The target is a Knr4/Smi1-like domain-containing protein, and its binder here is a 66-residue minibinder with two helices. Every structure and every effect on binding described below is a computational prediction, not a measurement.

Target sequence: MTDMFLEKFRALVPKYLEDEWQEEDGLSPEELDEALSEHQFQIPLVLREFYQALGGCEDLMEAYHYFWDPEELEVDDEGFLMFLEDEEEQFTWGFRVGDLGVPDPIVYRRNNARGQWKSEEGTFSEFVFDMFEWAFNDEED

Starting binder sequence: SNMTKEELIEFKQFLRRQMKAVKQAIRFLKKEGKPGNEEIIEILKELLAFLKEILIKTQRQIYAAQ

Predicted complex (target, then binder):
């Protein structure tokens, strides 16, 4: 059993919300498998554990940027599995499909107007923790 | 009729708001735990699934409009 990320993701609930982590904040493995059942791709371990920890927690999934629900995951025509977007549809974040077998792959961002994917130079877990830290800390000025 | 990219984005944002409201209702009913809530949750899950299908189609239309 590998729980490399699960407890770290669950810990975001008490850290940023006024509540302990509860089972309904995540998706059970069975719920997640059903949600993914029509896709032709497998998802990385880190994304599976992210959904199991937080996939039912709209207060974090939609706190700043919008994490796509498991059913909404899609590969674009440039070979990136898209999982996150900003509110104004300016950027999309994804994994290279060639990296889906890596437990914690590098995140890329697409400028939607330019259509070019560039590395965020961090893994999914690093990117997510940094993003929430930014989103929930007061940014001055 | 063909919606503009801007109209499609606005519709997608509307769908996201409706989906968030449905998700919050499901969470509330699960936490409340009263008898009968399971049937309501099932109906809300069906509604959520329908909204997700529309969202996915809308997203593909936005992509195609680029």
């Amino acid at each position: 059993m590998t729980d490399m990320f699960l407890e770290k993701f669950r810990a975001l609930v008490p850290k940023y919300l006024e509540d302990e982590w509860q089972e309904e904040d995540g998706l059970s493995p069975e719920e997640l498998d059903e949600a993914l059942s029509e896709h032709q791709f497998q998802i990385p371990l880190v994304l599976r554990e992210f959904y199991q920890a937080l996939g039912g927690c709209e207060d974090l999934m939609e706190a700043y940027h919008y994490f796509w629900d498991p059913e909404e995951l899609e590969v674009d025509d440039e070979g990136f599995l898209m999982f996150l977007e900003d509110e104004e549809e300016q950027f999309t974040w994804g994994f290279r499909v060639g990296d889906l077998g890596v437990p914690d792959p590098i995140v890329y961002r697409r400028n939607n107007a330019r259509g070019q994917w560039k590395s965020e130079e961090g893994t999914f877990s690093e990117f997510v923790f940094d993003m929430f830290e930014w989103a929930f800390n007061d940014e001055e000025d | 009729s063909n919606m503009t990219k801007e109209e499609l984005i606005e519709f997608k944002q509307f769908l996201r708001r409706q989906m968030k409201a449905v998700k919050q209702a499901i969470r509330f009913l699960k936490k409340e735990g009263k008898p009968g809530n399971e049937e309501i949750i099932e109906i809300l899950k069906e509604l959520l699934a329908f909204l997700k299908e529309i969202l996915i189609k809308t997203q593909r239309q936005i992509y195609a409009a680029q």

The site is strongly acidic. The target presents E58, E62, E71 and E72 on helices, E74 and E85 on strands, and D69 and E87 to E89 on loops. Its loops also carry the aromatic Y66 and W68, along with N112, which lies near the positively charged R110.

In the starting design, the binder's first helix forms salt bridges through K12, R16, K23, R27 and K31. Its second helix meets the target through K52, L55, I56, Q59 and Y63. Mutations always refer to the binder, and each mutant is made from the running best, initially this design.

Predicted binding by the K20Y, R27H, Q59I mutant trails that of the running best. On the first helix, K20 lay against target E58 and E62, while R27 paired with target D25 and E58. On the second, Q59 rested on target W68. Removing positive charges beside so many carboxylates is a plausible cost, but the mutant cannot be placed reliably, so its new contacts are unknown.

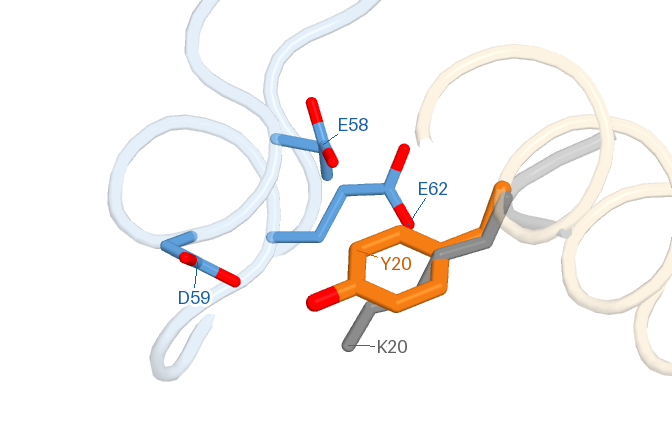
K20Y laid onto the earlier design's pose, with the old side chain in gray, the new one in orange and target E58, D59 and E62 in blue. The close-ups each come from a single predicted structure, whose polar contacts are dashed; the text goes by what most predictions agree on, which may be fewer bonds.

The K52Y, Q59R, Y63F mutant is predicted to be a far stronger binder, and it becomes the running best. All three positions are on the second helix. Y52 replaces lysine's salt bridges to target D69 and E71 with hydrogen bonds, and its ring lies against both residues and E72. R59 keeps the contact with target W68 and adds salt bridges to E72 and E85. Arginine suits such a spot because its flat, charged end can sit against a ring while pairing with acids. F63 gives up a hydrogen bond to target D77 and settles against R110 and N112. This comparison alone cannot divide the credit among the three.

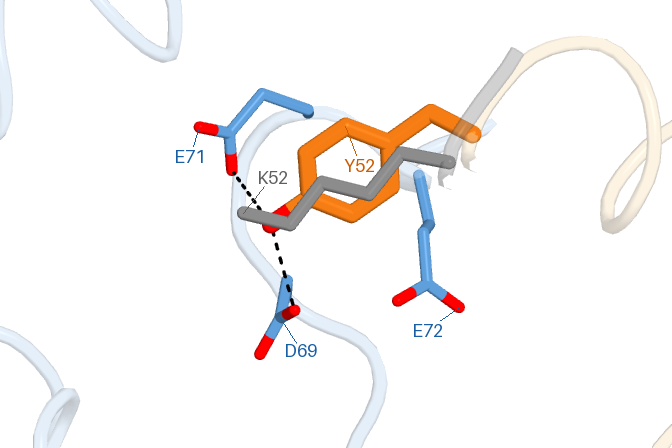
K52Y beside target D69, E71 and E72.

When K23R, Y52K and F63R are applied, binding is expected to weaken greatly. On the first helix, R23 extends the pairing with target D69 to E58 and E62. K52 forms a salt bridge to target D69 but loses tyrosine's hydrogen bonds, and R63 leaves target R110 and N112 for E74. The whole binder also shifts. The new salt bridges apparently fail to repay the loss of the rings, a warning against judging an interface by charge alone.

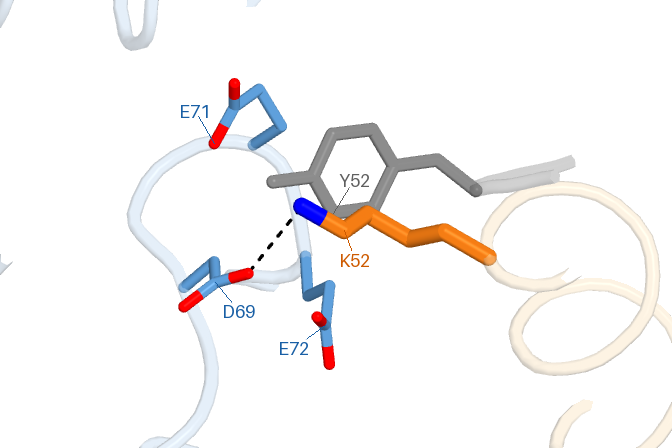
Y52K beside target D69, E71 and E72.

Per the model, binding after R59Y moves sharply downward from the running best. This single mutation shows how much R59 matters. Tyrosine could in principle lie against target W68, but it cannot reproduce the salt bridges to E72 and E85. That is a likely explanation, although there is no trustworthy structure of the mutant complex to check it against.

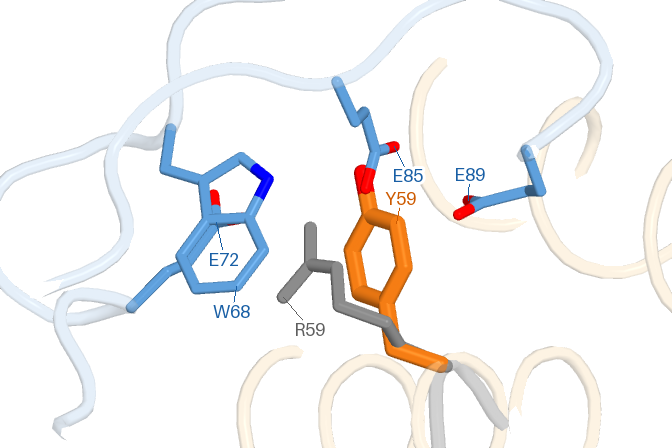
R59Y laid onto the earlier design's pose, near target W68, E72, E85 and E89.

Applied together, K5E, K31R and R59E are predicted to be highly detrimental to binding. K5 and K31, at opposite ends of the first helix, only grazed the target, the former at E88 and E89 and the latter at E24. The mutant's placement is uncertain, but R59E is the chief suspect, since it puts a negative charge where arginine paired with target E72 and E85.

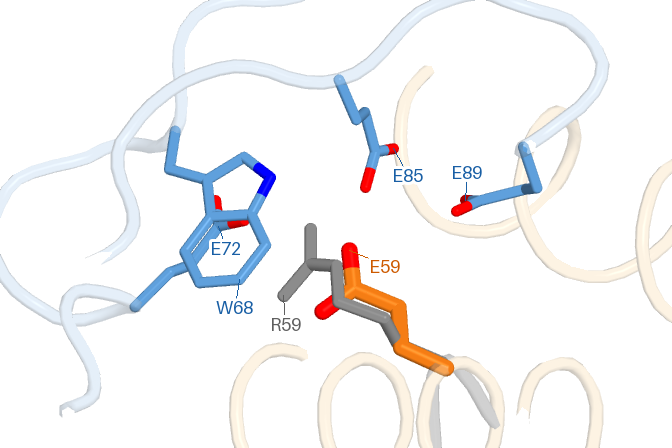
R59E laid onto the earlier design's pose, near target W68, E72, E85 and E89.

The computed result for K5I, K12Y and F63W is weaker binding. I5 makes no lasting contact. Y12, on the first helix, trades salt bridges with target E85 and E89 for a hydrogen bond to E85 and packing against both. W63 keeps target R110 and N112 and also reaches W68 and M82. The lost charge at position 12 may outweigh this broader contact, or the larger ring may itself fit less well.

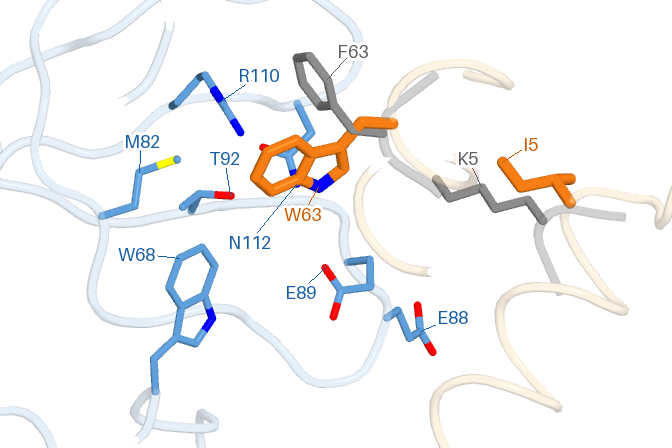
F63W and K5I, with target W68, M82, E88, E89, R110 and N112.

Modelled binding by the I9M, R16I, R59E, I62L mutant falls far behind that of the running best. I9 and I62 both touched target E89, and their replacements stay hydrophobic. The other changes are harsher: R16, which lay against target Y66 and paired with E72, loses its charge, and position 59 again turns negative. Those changes probably dominate, though no dependable pose emerges.

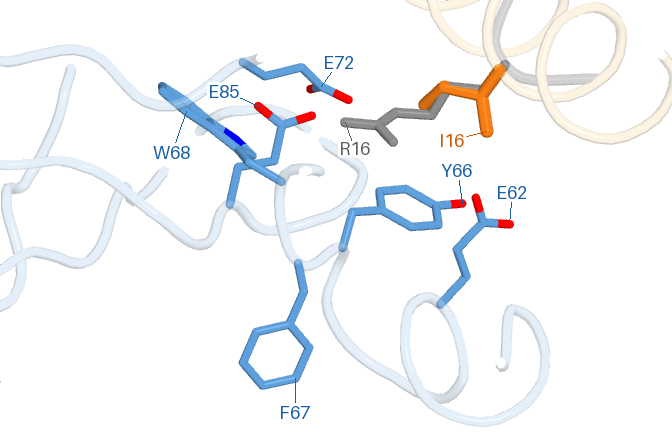
R16I laid onto the earlier design's pose, near target Y66, W68, E72 and E85.

The K20R, Y52N, R59L, Q66H mutant is predicted to be a much weaker binder than the running best. K20 touched target E58, and Q66, at the binder's tail, touched target N112 and A113. The new contacts cannot be assigned with confidence. Asparagine lacks the ring and reach of Y52, and leucine lacks the charge of R59, which could explain the loss whatever the other two mutations do.

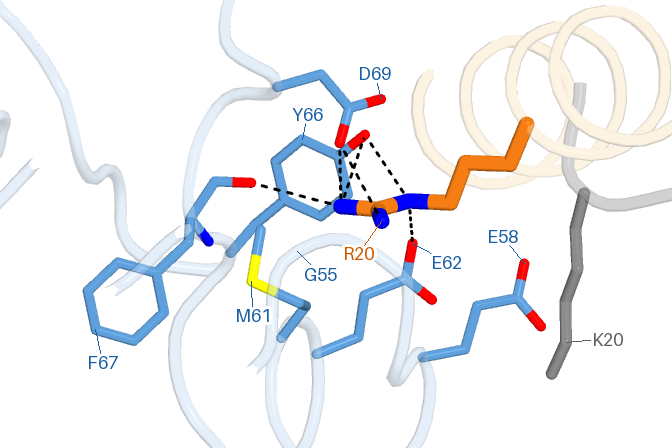
K20R, with target E58, M61, E62 and D69 among the residues drawn.

With I9M, K23R and F63K applied, the modelled hold on the target weakens greatly. M9 keeps target E89 but loses E88, while R23 pairs with target E71 as well as D69. K63 finds a salt bridge to target D77, but gives up the ring's packing and brings a positive charge close to target R110. Repulsion there may contribute, as may the loss of the bridge from binder R59 to target E85.

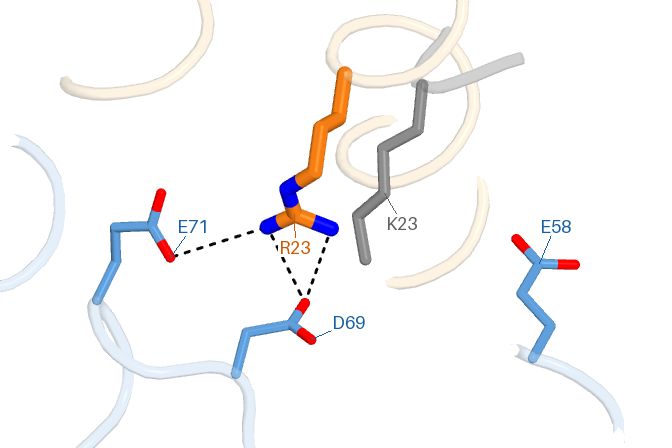
K23R beside target E58, D69 and E71.

Per the model, binding after I9K moves neither up nor down to any clear degree, and I9 stays. Isoleucine rested against target E88 and E89, whereas lysine touches only E89 and forms no salt bridge. Binder R59 meanwhile switches from target E85 to E74. A positive charge placed near acids does not necessarily pair with them.

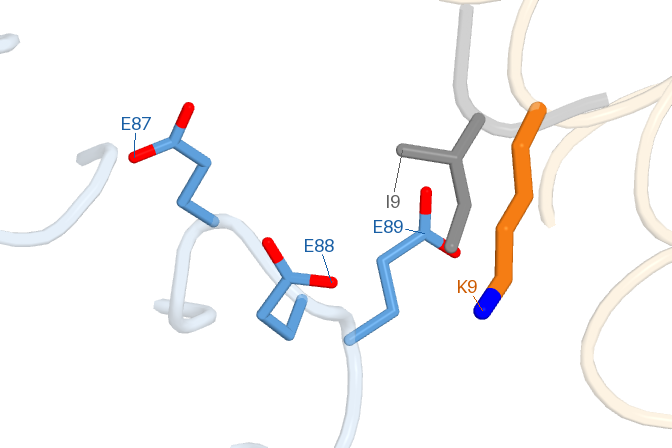
I9K beside target E87, E88 and E89.

Applied to this binder, K5E, L55Y and Q66N are predicted to be very harmful to binding. Y55 rests on target E72 as leucine did, N66 keeps target N112 and A113, and E5 loses only a glancing contact. These local changes do not explain so large a drop. Repulsion between E5 and target E88 and E89 is possible, and farther along the first helix, contacts with target E58, E24 and E31 disappear.

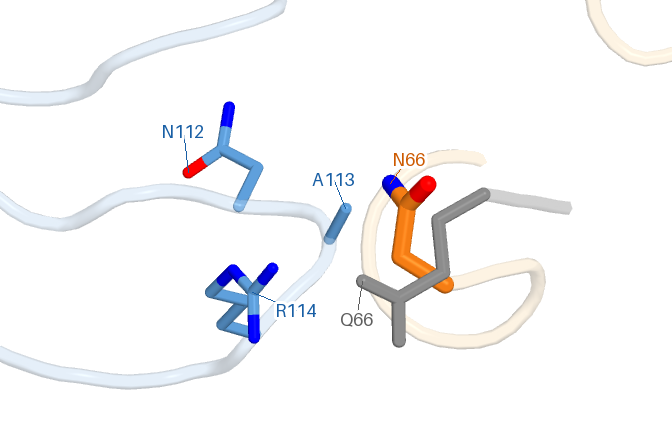
Q66N beside target N112, A113 and R114.

The computation for R27K gives tighter binding, and this mutant becomes the running best. R27 leaned on target E24, whereas K27 donates a hydrogen bond to the backbone of target G56. The charge is unchanged, so lysine's compact tip may simply fit better here. The gain comes despite the loss of a salt bridge from binder R16 to target E72.

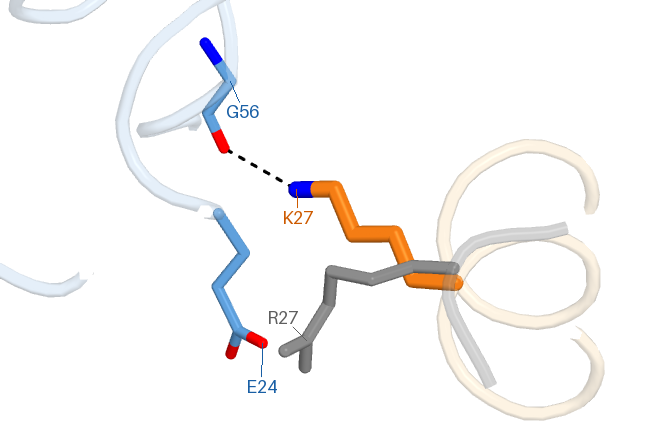
R27K beside target E24 and G56.

Predicted binding by the K20Q, K30Q, F63I mutant falls short of the running best. Q20 still touches target E58 and adds a hydrogen bond to E62, but Q30 loses the salt bridge to target E31. I63 keeps target N112 and loses R110. Both the reduced positive charge and the missing ring could contribute.

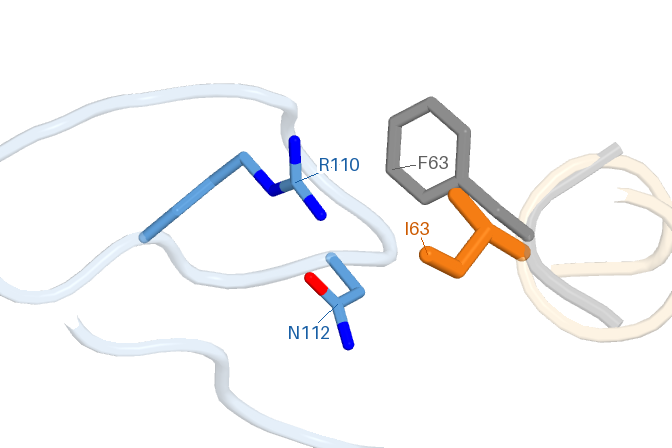
F63I beside target R110 and N112.

The V22A mutant is predicted to bind about as well as the running best, and it is not carried forward. Neither valine nor alanine at this first-helix position makes a persistent contact with the target, which fits the lack of effect.

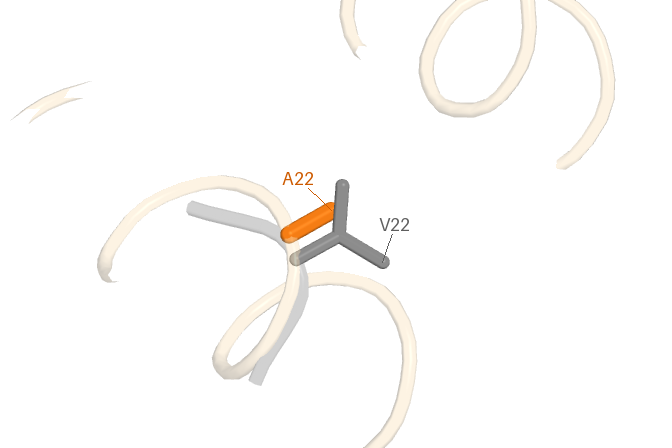
V22A, with no target residue close enough to be drawn.

When F63Y is applied, binding is expected to persist essentially unchanged, so F63 stays. Either ring lies against target R110 and N112, and the hydroxyl seems to matter little. Because this mutation restores the starting residue, it also suggests that the earlier large gain came mainly from K52Y, Q59R or both.

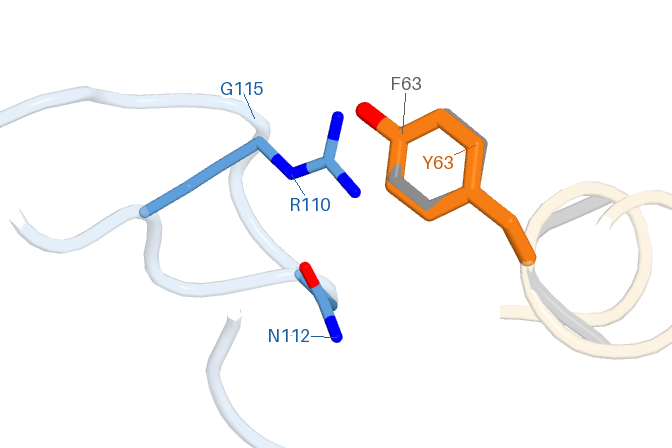
F63Y beside target R110, N112 and G115.

Per the model, binding after Y52E drops far below that of the running best. Glutamate still touches target E71, but loses the hydrogen bonds to D69 and E71 and sets a negative charge beside E71 and E72. This single mutation shows that position 52 matters, probably through both the lost tyrosine contacts and the added repulsion.

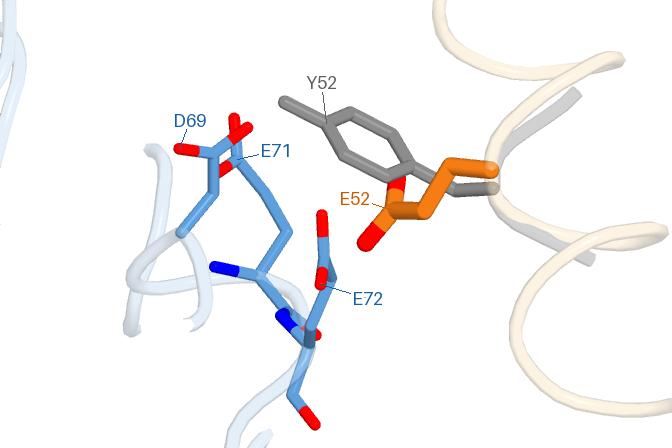
Y52E beside target D69, E71 and E72.

Applied together, Q13H, M19A, K20R and I43E are predicted to benefit binding, and the mutant becomes the running best. H13 exchanges a hydrogen bond to the backbone of target E87 for packing against Y66. Where K20 only touched target E58, R20 also lies against D69 and forms salt bridges with E62 and D69. Positions 19 and 43 have little or no target contact before or after. Nearby, binder K23 moves from target D69 to E71, and binder R16 leaves target Y66 and regains E72. Arginine's reach makes K20R an appealing explanation, but no mutant isolates it, and it also appeared in the poorly performing mutant that lost Y52 and R59.

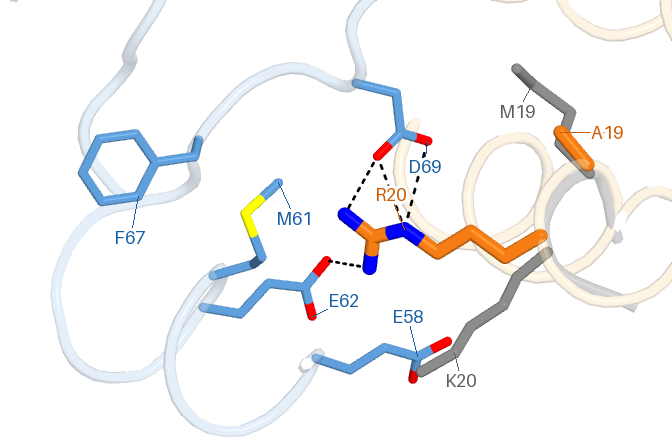
K20R and M19A, with the old binder laid onto the new pose, near target E58, M61, E62, F67 and D69.

That mutant is the best design overall and is predicted to bind far better than the start. It carries Q13H, M19A, K20R, R27K, I43E, K52Y, Q59R and Y63F.

Final binder sequence: SNMTKEELIEFKHFLRRQARAVKQAIKFLKKEGKPGNEEIIEELKELLAFLYEILIKTRRQIFAAQ

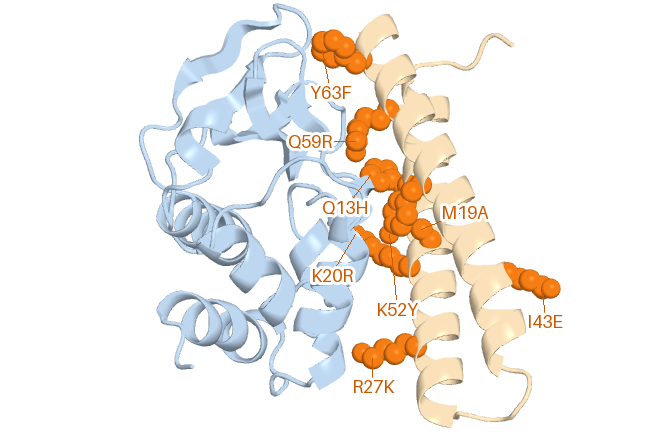
The whole final complex, with the target in pale blue, the binder in pale orange and the side chains that differ from the start as orange spheres.

The predictions most clearly favor two residues on the binder's second helix. One is arginine at 59, lying against target W68 and pairing with E72 and a neighboring acid, E74 in the final design. The other is tyrosine at 52, combining ring packing with hydrogen bonds to target D69 and E71. At 63, phenylalanine or tyrosine suits target R110 and N112. Charged, aliphatic and larger residues there appear only in mutants predicted to be weaker, though always alongside other mutations.

Along the first helix, the predictions favor positive side chains within reach of target acids. In the final design, K12 and R16 pair with target E85, R20 with target E62 and D69, K23 with target E71, and K30 with target E34. Lysine is preferred to arginine at 27, where it ends up paired with target E31, and H13 covers target Y66. Position 9 tolerates lysine, and position 22 tolerates alanine.

The predictions argue against acids at 52 or 59, against hydrophobic or aromatic replacements for R59 and, less directly, against stripping charge from the first helix or placing a positive charge near target R110. Acidic as this target is, the favored designs keep their rings at 52 and 63, even though a basic residue at either position can form a salt bridge.